Reshaping a nanobody against a UspA domain

The surface this nanobody covers is largely helical and hydrophobic, with a loop tryptophan and some polar residues alongside. It belongs to our target, a UspA domain-containing protein from Oscillatoria. Nothing here is measured in a lab: the structures are predicted, and each effect is judged from a model's assessment of the interface.

Here is the target: MAEILLVLTNPYGYEKALHLAFEEAKQADSLFRVTFIIDPEALDDLMRDLGENGWLGIGSRRSLQISMMEGYRALATDILEEVTRRAVSLGIAVKTEVNEEGIRSYLSGLGTPGPEKIFVSGSHALGPLIQTLDCPLEWLPED

And here is the starting nanobody: DVQLQASGGGSVQAGGSLRLSCVASQNVRRFIAVGWYRQVPGSQRERVALILLGYIDYAGSVEGRFTISRDNAKNSIYLQMNNLKPEDSAVYYCRAQSSSDYWGQGTQVTVSS

Structure prediction before any mutation:
Amino acid sequence: MAEILLVLTNPYGYEKALHLAFEEAKQADSLFRVTFIIDPEALDDLMRDLGENGWLGIGSRRSLQISMMEGYRALATDILEEVTRRAVSLGIAVKTEVNEEGIRSYLSGLGTPGPEKIFVSGSHALGPLIQTLDCPLEWLPED
Amino acid sequence: DVQLQASGGGSVQAGGSLRLSCVASQNVRRFIAVGWYRQVPGSQRERVALILLGYIDYAGSVEGRFTISRDNAKNSIYLQMNNLKPEDSAVYYCRAQSSSDYWGQGTQVTVSS
């Protein structure tokens, strides 16, 4: 089945990639799949930085991590709901997913035959990791 | 650059209320952390109320009296302060973080006995 995959990792910057993926899906009359990847290890690093900057209060670090992950899932879900509404308004069939694997594991787990086209969007800081991936994709960083 | 503009401070009697506002120059949804701090001259800034992705945290001294919120449509972060006490007198600063850490200029709150 012909399919275009868009992978999002930055909740704050993805509009450029979304626009390009919509245009590709519409022109190809393909199925469109959008996956928001939440990387738990990136959340741990974020929590460490926030702690060093005085954001984190008193309490169990594990309990705080659980609560912040729940908030992150809710944010990812809200983003994908908006993407779905826009896809419907453009007549594009879309499926969405929130995924908590790392991006390497996620892409490695795609079936065969895989998507016809893979777009990946994320922060510029993710670039070095993206360059190590063994998967043909179009990298569209946006902060 | 992101700019944060805090306002809404003033003088009130003990037991009164104030609402602080912080308007961001970009969409507040883009921040992973937002919050309010306060500072009395000669002391370090102290945490008052934070929103960390979806988790809300209050200093014990303000819990039950203060409420933090944000309005993405207005690019604003709010602090509703009820039942104010003289010890709440301080300069209040909003703070927000994305890949970088930003602070507002502060707004003075003065609570009289």

Numbering is sequential along each chain, not by an antibody scheme. Every mutation is in the binder, and each trial is made on, and compared with, the best design so far, the incumbent.

1. We begin with p.Leu50Phe in CDR2 and p.Arg95Trp in CDR3. Both original residues touch target Trp55, and the arginine hydrogen-bonds to target Asn53's backbone. The variant is predicted to bind far more weakly. No reliable pose emerges, perhaps because the added rings crowd that tryptophan.

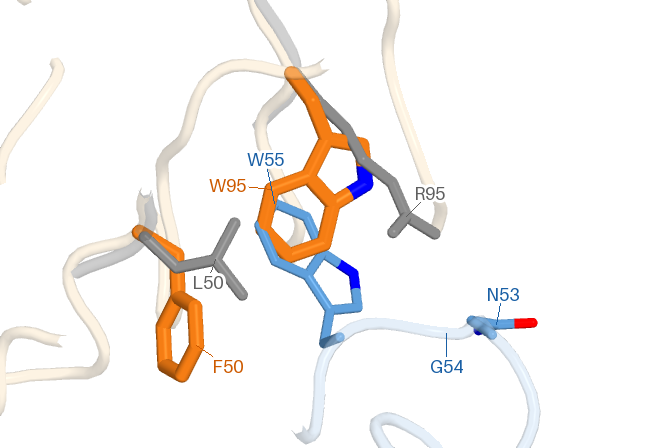
Binder p.Leu50Phe and p.Arg95Trp are overlaid on the earlier pose near target Asn53, Gly54 and Trp55, with old side chains gray, new ones orange and target residues blue. Only one of the repeated predictions is pictured each time, with dashes for its possible hydrogen bonds; only those that persist from model to model count as bonds in the text.

2. Next, p.Phe31Val alters a CDR1 residue grazing target Tyr12, while p.Leu53Trp replaces a CDR2 leucine against target Met68 and Tyr72. This scores below the incumbent. The new tryptophan reaches target Leu43, Leu46 and Tyr72, but binder Leu52 leaves target Trp55, possibly a poor trade.

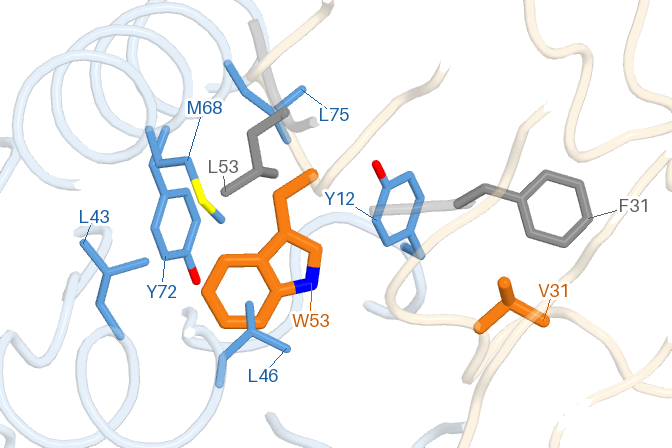
Binder p.Phe31Val and p.Leu53Trp appear with target Tyr12, Leu43, Leu46 and Tyr72.

3. Now take p.Ile32Tyr and p.Gln97Arg. The CDR1 isoleucine touches target Tyr12, Leu46 and Leu50; the CDR3 glutamine hydrogen-bonds to target Trp55. Together they are predicted to be beneficial, and both are carried forward. The tyrosine hydrogen-bonds to target Asp49, while the arginine forms a salt bridge with it and hydrogen-bonds to target Asn53. Pairing that acidic side chain plausibly helps.

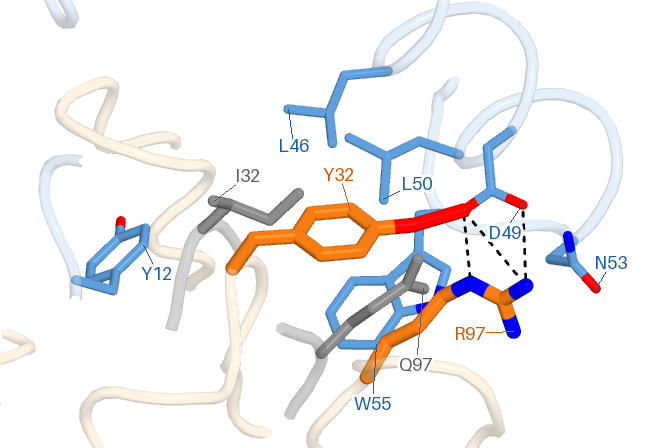
Binder p.Ile32Tyr and p.Gln97Arg appear with target Leu46, Asp49, Asn53 and Trp55.

4. With p.Tyr32Met and p.Arg95Met, we replace that tyrosine and the arginine bonded to the backbone of target Asn53 and Gly54. The pair is predicted to destabilize the complex greatly. The pose shifts, binder Met32 touches target Tyr12 and Leu46, and binder Met95 finds no lasting partner. Losing polar contacts without compensation may explain it.

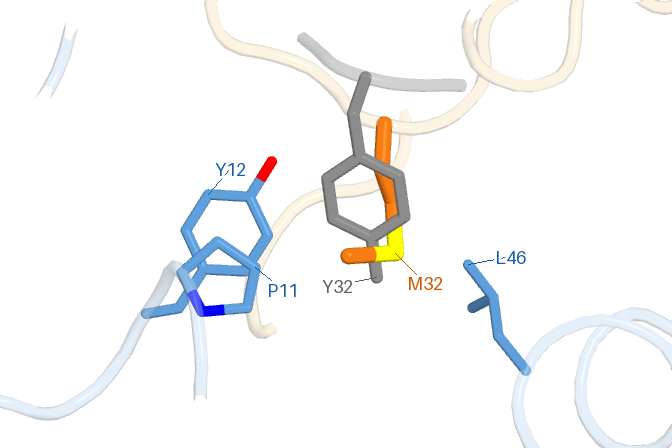
Binder p.Tyr32Met appears near target Tyr12 and Leu46, with the old binder overlaid on the new pose.

5. This trial combines p.Tyr32Ile, p.Val34Ile and p.Tyr55Phe. Binder Tyr32 bonds to target Asp49, binder Val34 brushes target Trp55, and binder Tyr55, in CDR2, rests on target Leu64, Ser67 and Met68. Predicted binding is weaker. Binder Ile32 keeps only target Leu46, and the phenylalanine loses target Met68; thinner packing may be responsible.

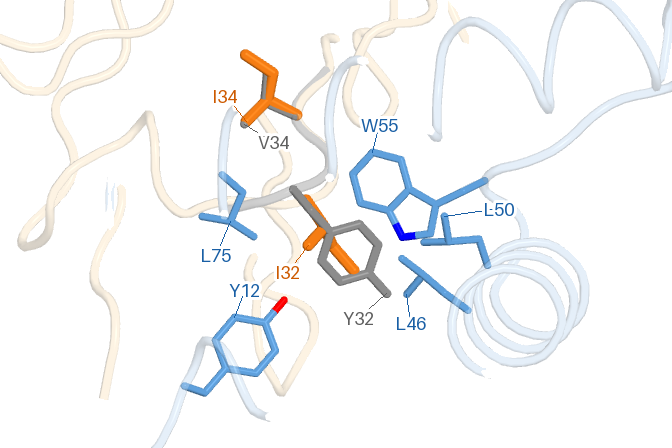
Binder p.Tyr32Ile and p.Val34Ile appear near target Leu46, Leu50 and Trp55, with the old binder overlaid on the new pose.

6. Here p.Tyr55Phe accompanies p.Gly54Val, at a CDR2 glycine skimming target Gly71, Tyr72 and Leu75. The result scores far below the incumbent. The valine meets target Gly71 and Leu75, and the phenylalanine keeps the tyrosine's partners. Contacts hardly explain this, though the loop may need glycine's flexibility.

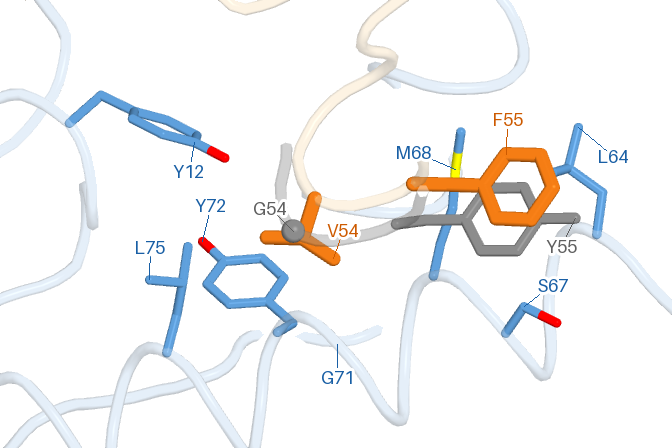
Binder p.Gly54Val and p.Tyr55Phe appear with target Leu64, Met68, Gly71 and Leu75.

7. Now p.Val34Ile and p.Tyr55Phe join p.Arg29Lys, at a CDR1 arginine that touches target Tyr12 and hydrogen-bonds to target Tyr14. This combination is predicted to bind more tightly and becomes the incumbent. The pose shifts: the lysine meets target His124, and the phenylalanine settles among target Tyr12, Met68, Gly71 and Tyr72, apolar surroundings that should suit it. In the framework, binder Tyr37 hydrogen-bonds to target Trp55's backbone, and binder Arg47 to target Ser60. The new seating probably matters, but no single mutation can claim credit.

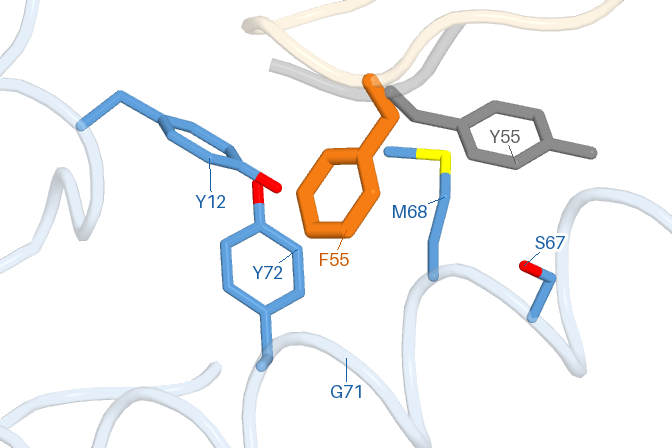
Binder p.Tyr55Phe appears near target Tyr12, Met68, Gly71 and Tyr72, with the old binder overlaid on the new pose.

8. With p.Leu50Tyr and p.Arg95Phe, we return to two residues lying against target Trp55. They are predicted to be severely deleterious. The model cannot place the binder confidently, again suggesting too little room for this much aromatic bulk.

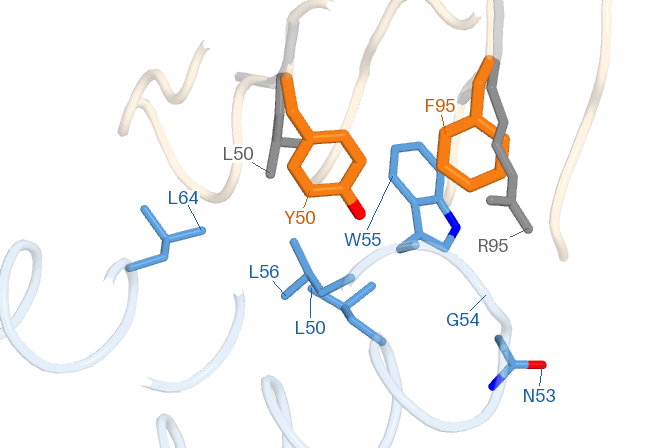
Binder p.Leu50Tyr and p.Arg95Phe are overlaid on the earlier pose near target Asn53, Gly54 and Trp55.

9. Consider p.Arg30Asp, p.Phe55Tyr and p.Asp101Trp. The CDR1 arginine grazes target Ala125, the phenylalanine occupies the patch around target Tyr72, and the CDR3 aspartate hydrogen-bonds to target Trp55. Predicted binding weakens sharply. No convincing pose remains; losing the aspartate's bond is one possible cause.

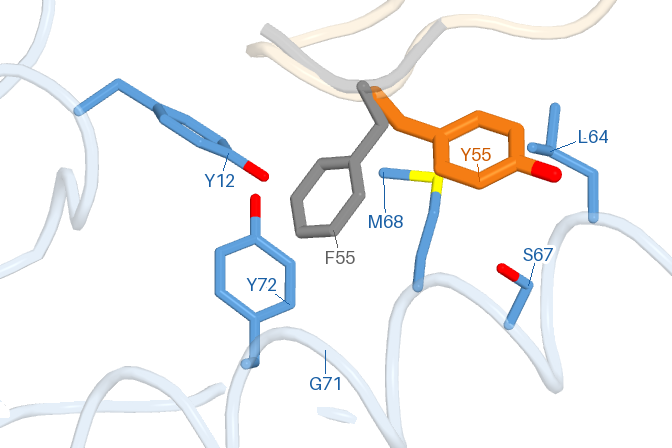
Binder p.Phe55Tyr is overlaid on the earlier pose near target Tyr12, Met68 and Tyr72.

10. Within CDR2 come p.Gly54Lys, p.Phe55Trp and p.Asp57Ala. The glycine skims target Tyr12, the phenylalanine lies against it, and the aspartate touches target Leu64. The set is predicted to be very harmful. Placement becomes uncertain, perhaps because neighboring side chains both grow in limited space.

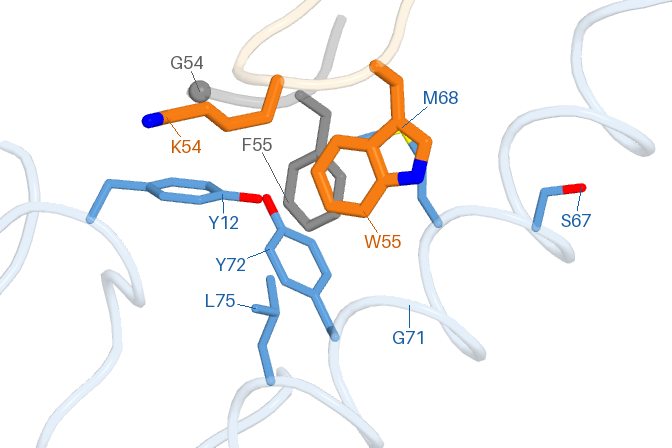
Binder p.Gly54Lys and p.Phe55Trp appear with target Tyr12, Met68 and Tyr72.

11. We try p.Phe55Trp with p.Tyr32Ile, where the tyrosine now rests on target Leu46, and p.Arg97Lys, at the salt bridge to target Asp49. The variant scores well below the incumbent. Lysine keeps the bridge, but the pose shifts, the new tryptophan moves to target Leu64 and Ser67, and binder Tyr37 releases target Trp55. The larger ring may not fit the phenylalanine's site.

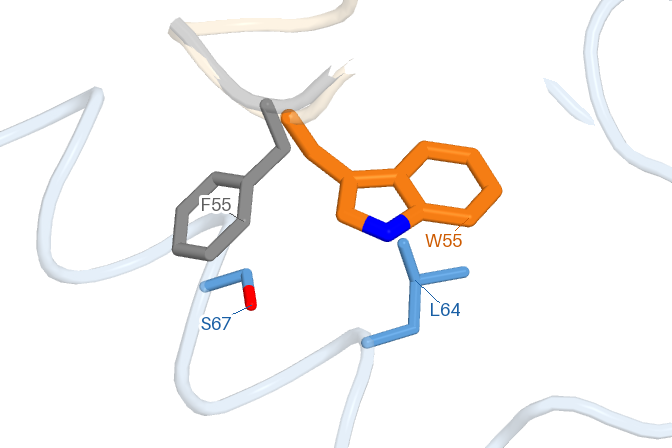
Binder p.Phe55Trp appears near target Leu64 and Ser67, with the old binder overlaid on the new pose.

12. Next are p.Gly35Tyr, p.Asp57Glu and p.Arg97Lys, whose original residues respectively brush target Trp55, touch target Leu64 and pair with target Asp49. Strong destabilization of the complex is predicted. With no dependable pose, we can only suspect that the tyrosine takes space the target tryptophan needs.

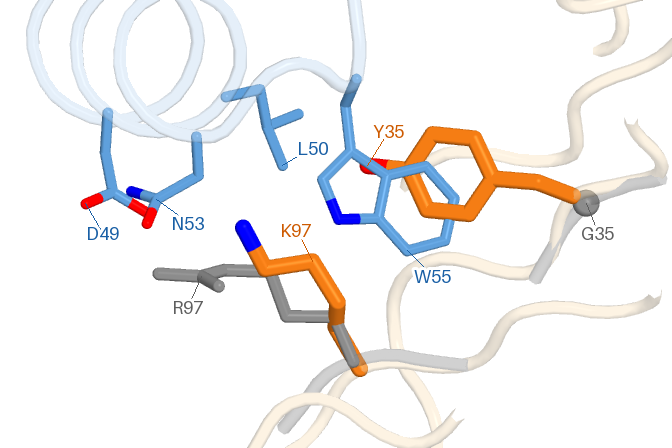
Binder p.Gly35Tyr and p.Arg97Lys are overlaid on the earlier pose near target Asp49, Asn53 and Trp55.

13. Now p.Tyr32Ile, against target Leu46, is paired with p.Arg95Ala, at the arginine that touches target Trp55 and bonds to the backbone just before it. The pair is predicted to be helpful, giving a new incumbent. The isoleucine reaches target Leu46 and Ala125. The alanine still touches target Trp55, and binder Trp103, in the framework, joins it. A small side chain may let the target's ring nestle closer, unlike the bulkier replacements, though neither mutation is tested alone.

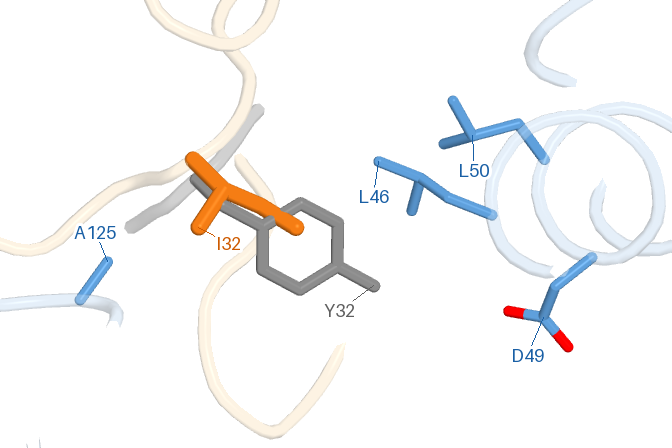
Binder p.Tyr32Ile appears with target Leu46, Asp49, Leu50 and Ala125.

14. In p.Ile34Phe and p.Arg97Ile, we change a CDR1 residue grazing target Trp55 and the partner of target Asp49. Far weaker binding is predicted. The pose is unresolved; isoleucine cannot form the salt bridge, a likely cost, and the added ring may also interfere.

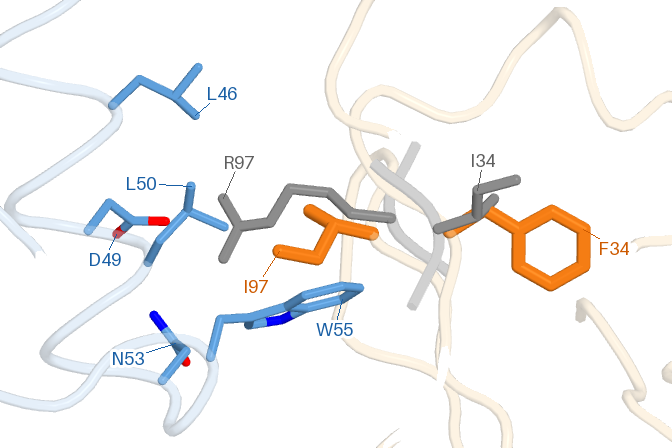
Binder p.Ile34Phe and p.Arg97Ile are overlaid on the earlier pose near target Asp49, Leu50 and Trp55.

15. Take p.Ala33Ser, p.Leu52Arg and p.Asp101Ser. The alanine and aspartate both contact target Trp55, while the leucine sits among target Met47, Leu50 and Met68. These are predicted to be highly deleterious. The model finds no trustworthy arrangement, conceivably because a charge enters a hydrophobic cluster.

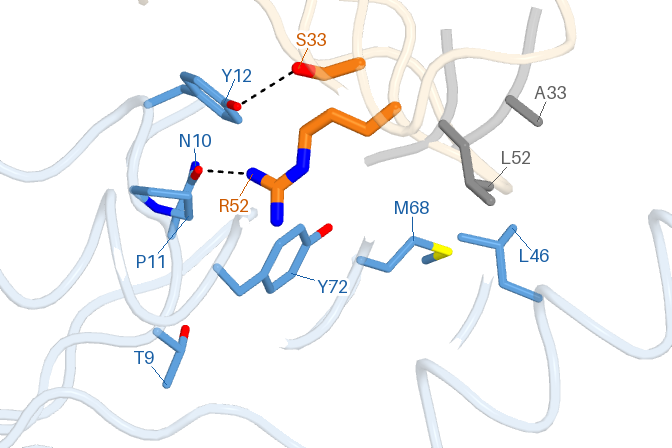
Binder p.Ala33Ser and p.Leu52Arg appear with target Tyr12, Leu46, Met68 and Tyr72.

16. Then we have p.Ile34Met, beside target Trp55, and p.Leu53Ile, where the leucine touches target Leu46 and Met68. The variant scores far below the incumbent. No secure pose offers an explanation, though side-chain shape may matter even in such conservative swaps.

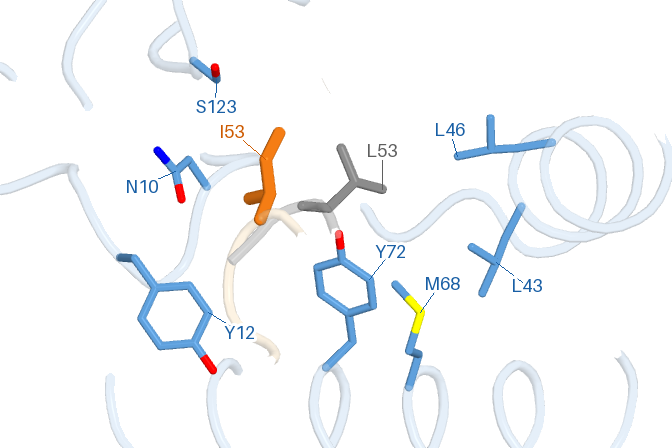
Binder p.Leu53Ile is overlaid on the earlier pose near target Leu43, Leu46 and Met68.

The best design is therefore that of trial 13, with a confidently modelled interface and far tighter predicted binding than the start. It carries p.Arg29Lys, p.Val34Ile, p.Tyr55Phe, p.Arg95Ala and p.Gln97Arg, with position 32 back at isoleucine.

Here is its sequence: DVQLQASGGGSVQAGGSLRLSCVASQNVKRFIAIGWYRQVPGSQRERVALILLGFIDYAGSVEGRFTISRDNAKNSIYLQMNNLKPEDSAVYYCAARSSSDYWGQGTQVTVSS

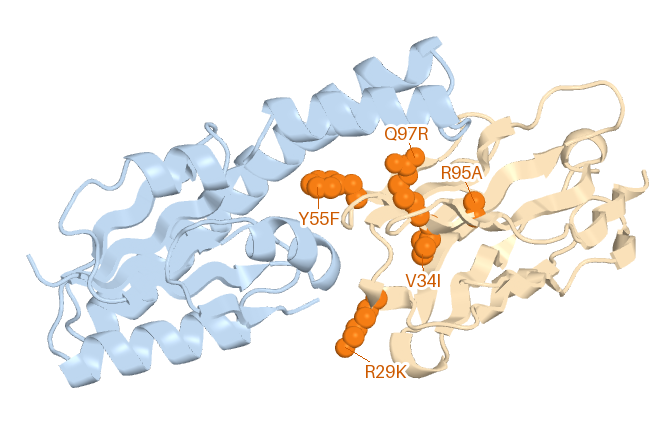
The final complex shows the target in pale blue and the binder in pale orange, with side chains differing from the start as orange spheres.

So what does this target want? The predictions favor a cradle for target Trp55: small binder Ala33 and Ala95, aliphatic Leu50, aromatic framework Tyr37 and Trp103, and a hydrogen bond from Asp101. They favor a positive charge, binder Arg97, opposite target Asp49. Over the helices, they favor binder Ile32, Leu52 and Leu53 against target Leu46, Met47, Leu50 and Met68, with binder Phe55 beside target Tyr12 and Tyr72.

Bearing in mind that mutations always come in groups, the predictions argue against new rings at binder positions 34, 35, 50 and 95, tryptophan at 53 or 55, charge at 52, and replacing the glycine at 54.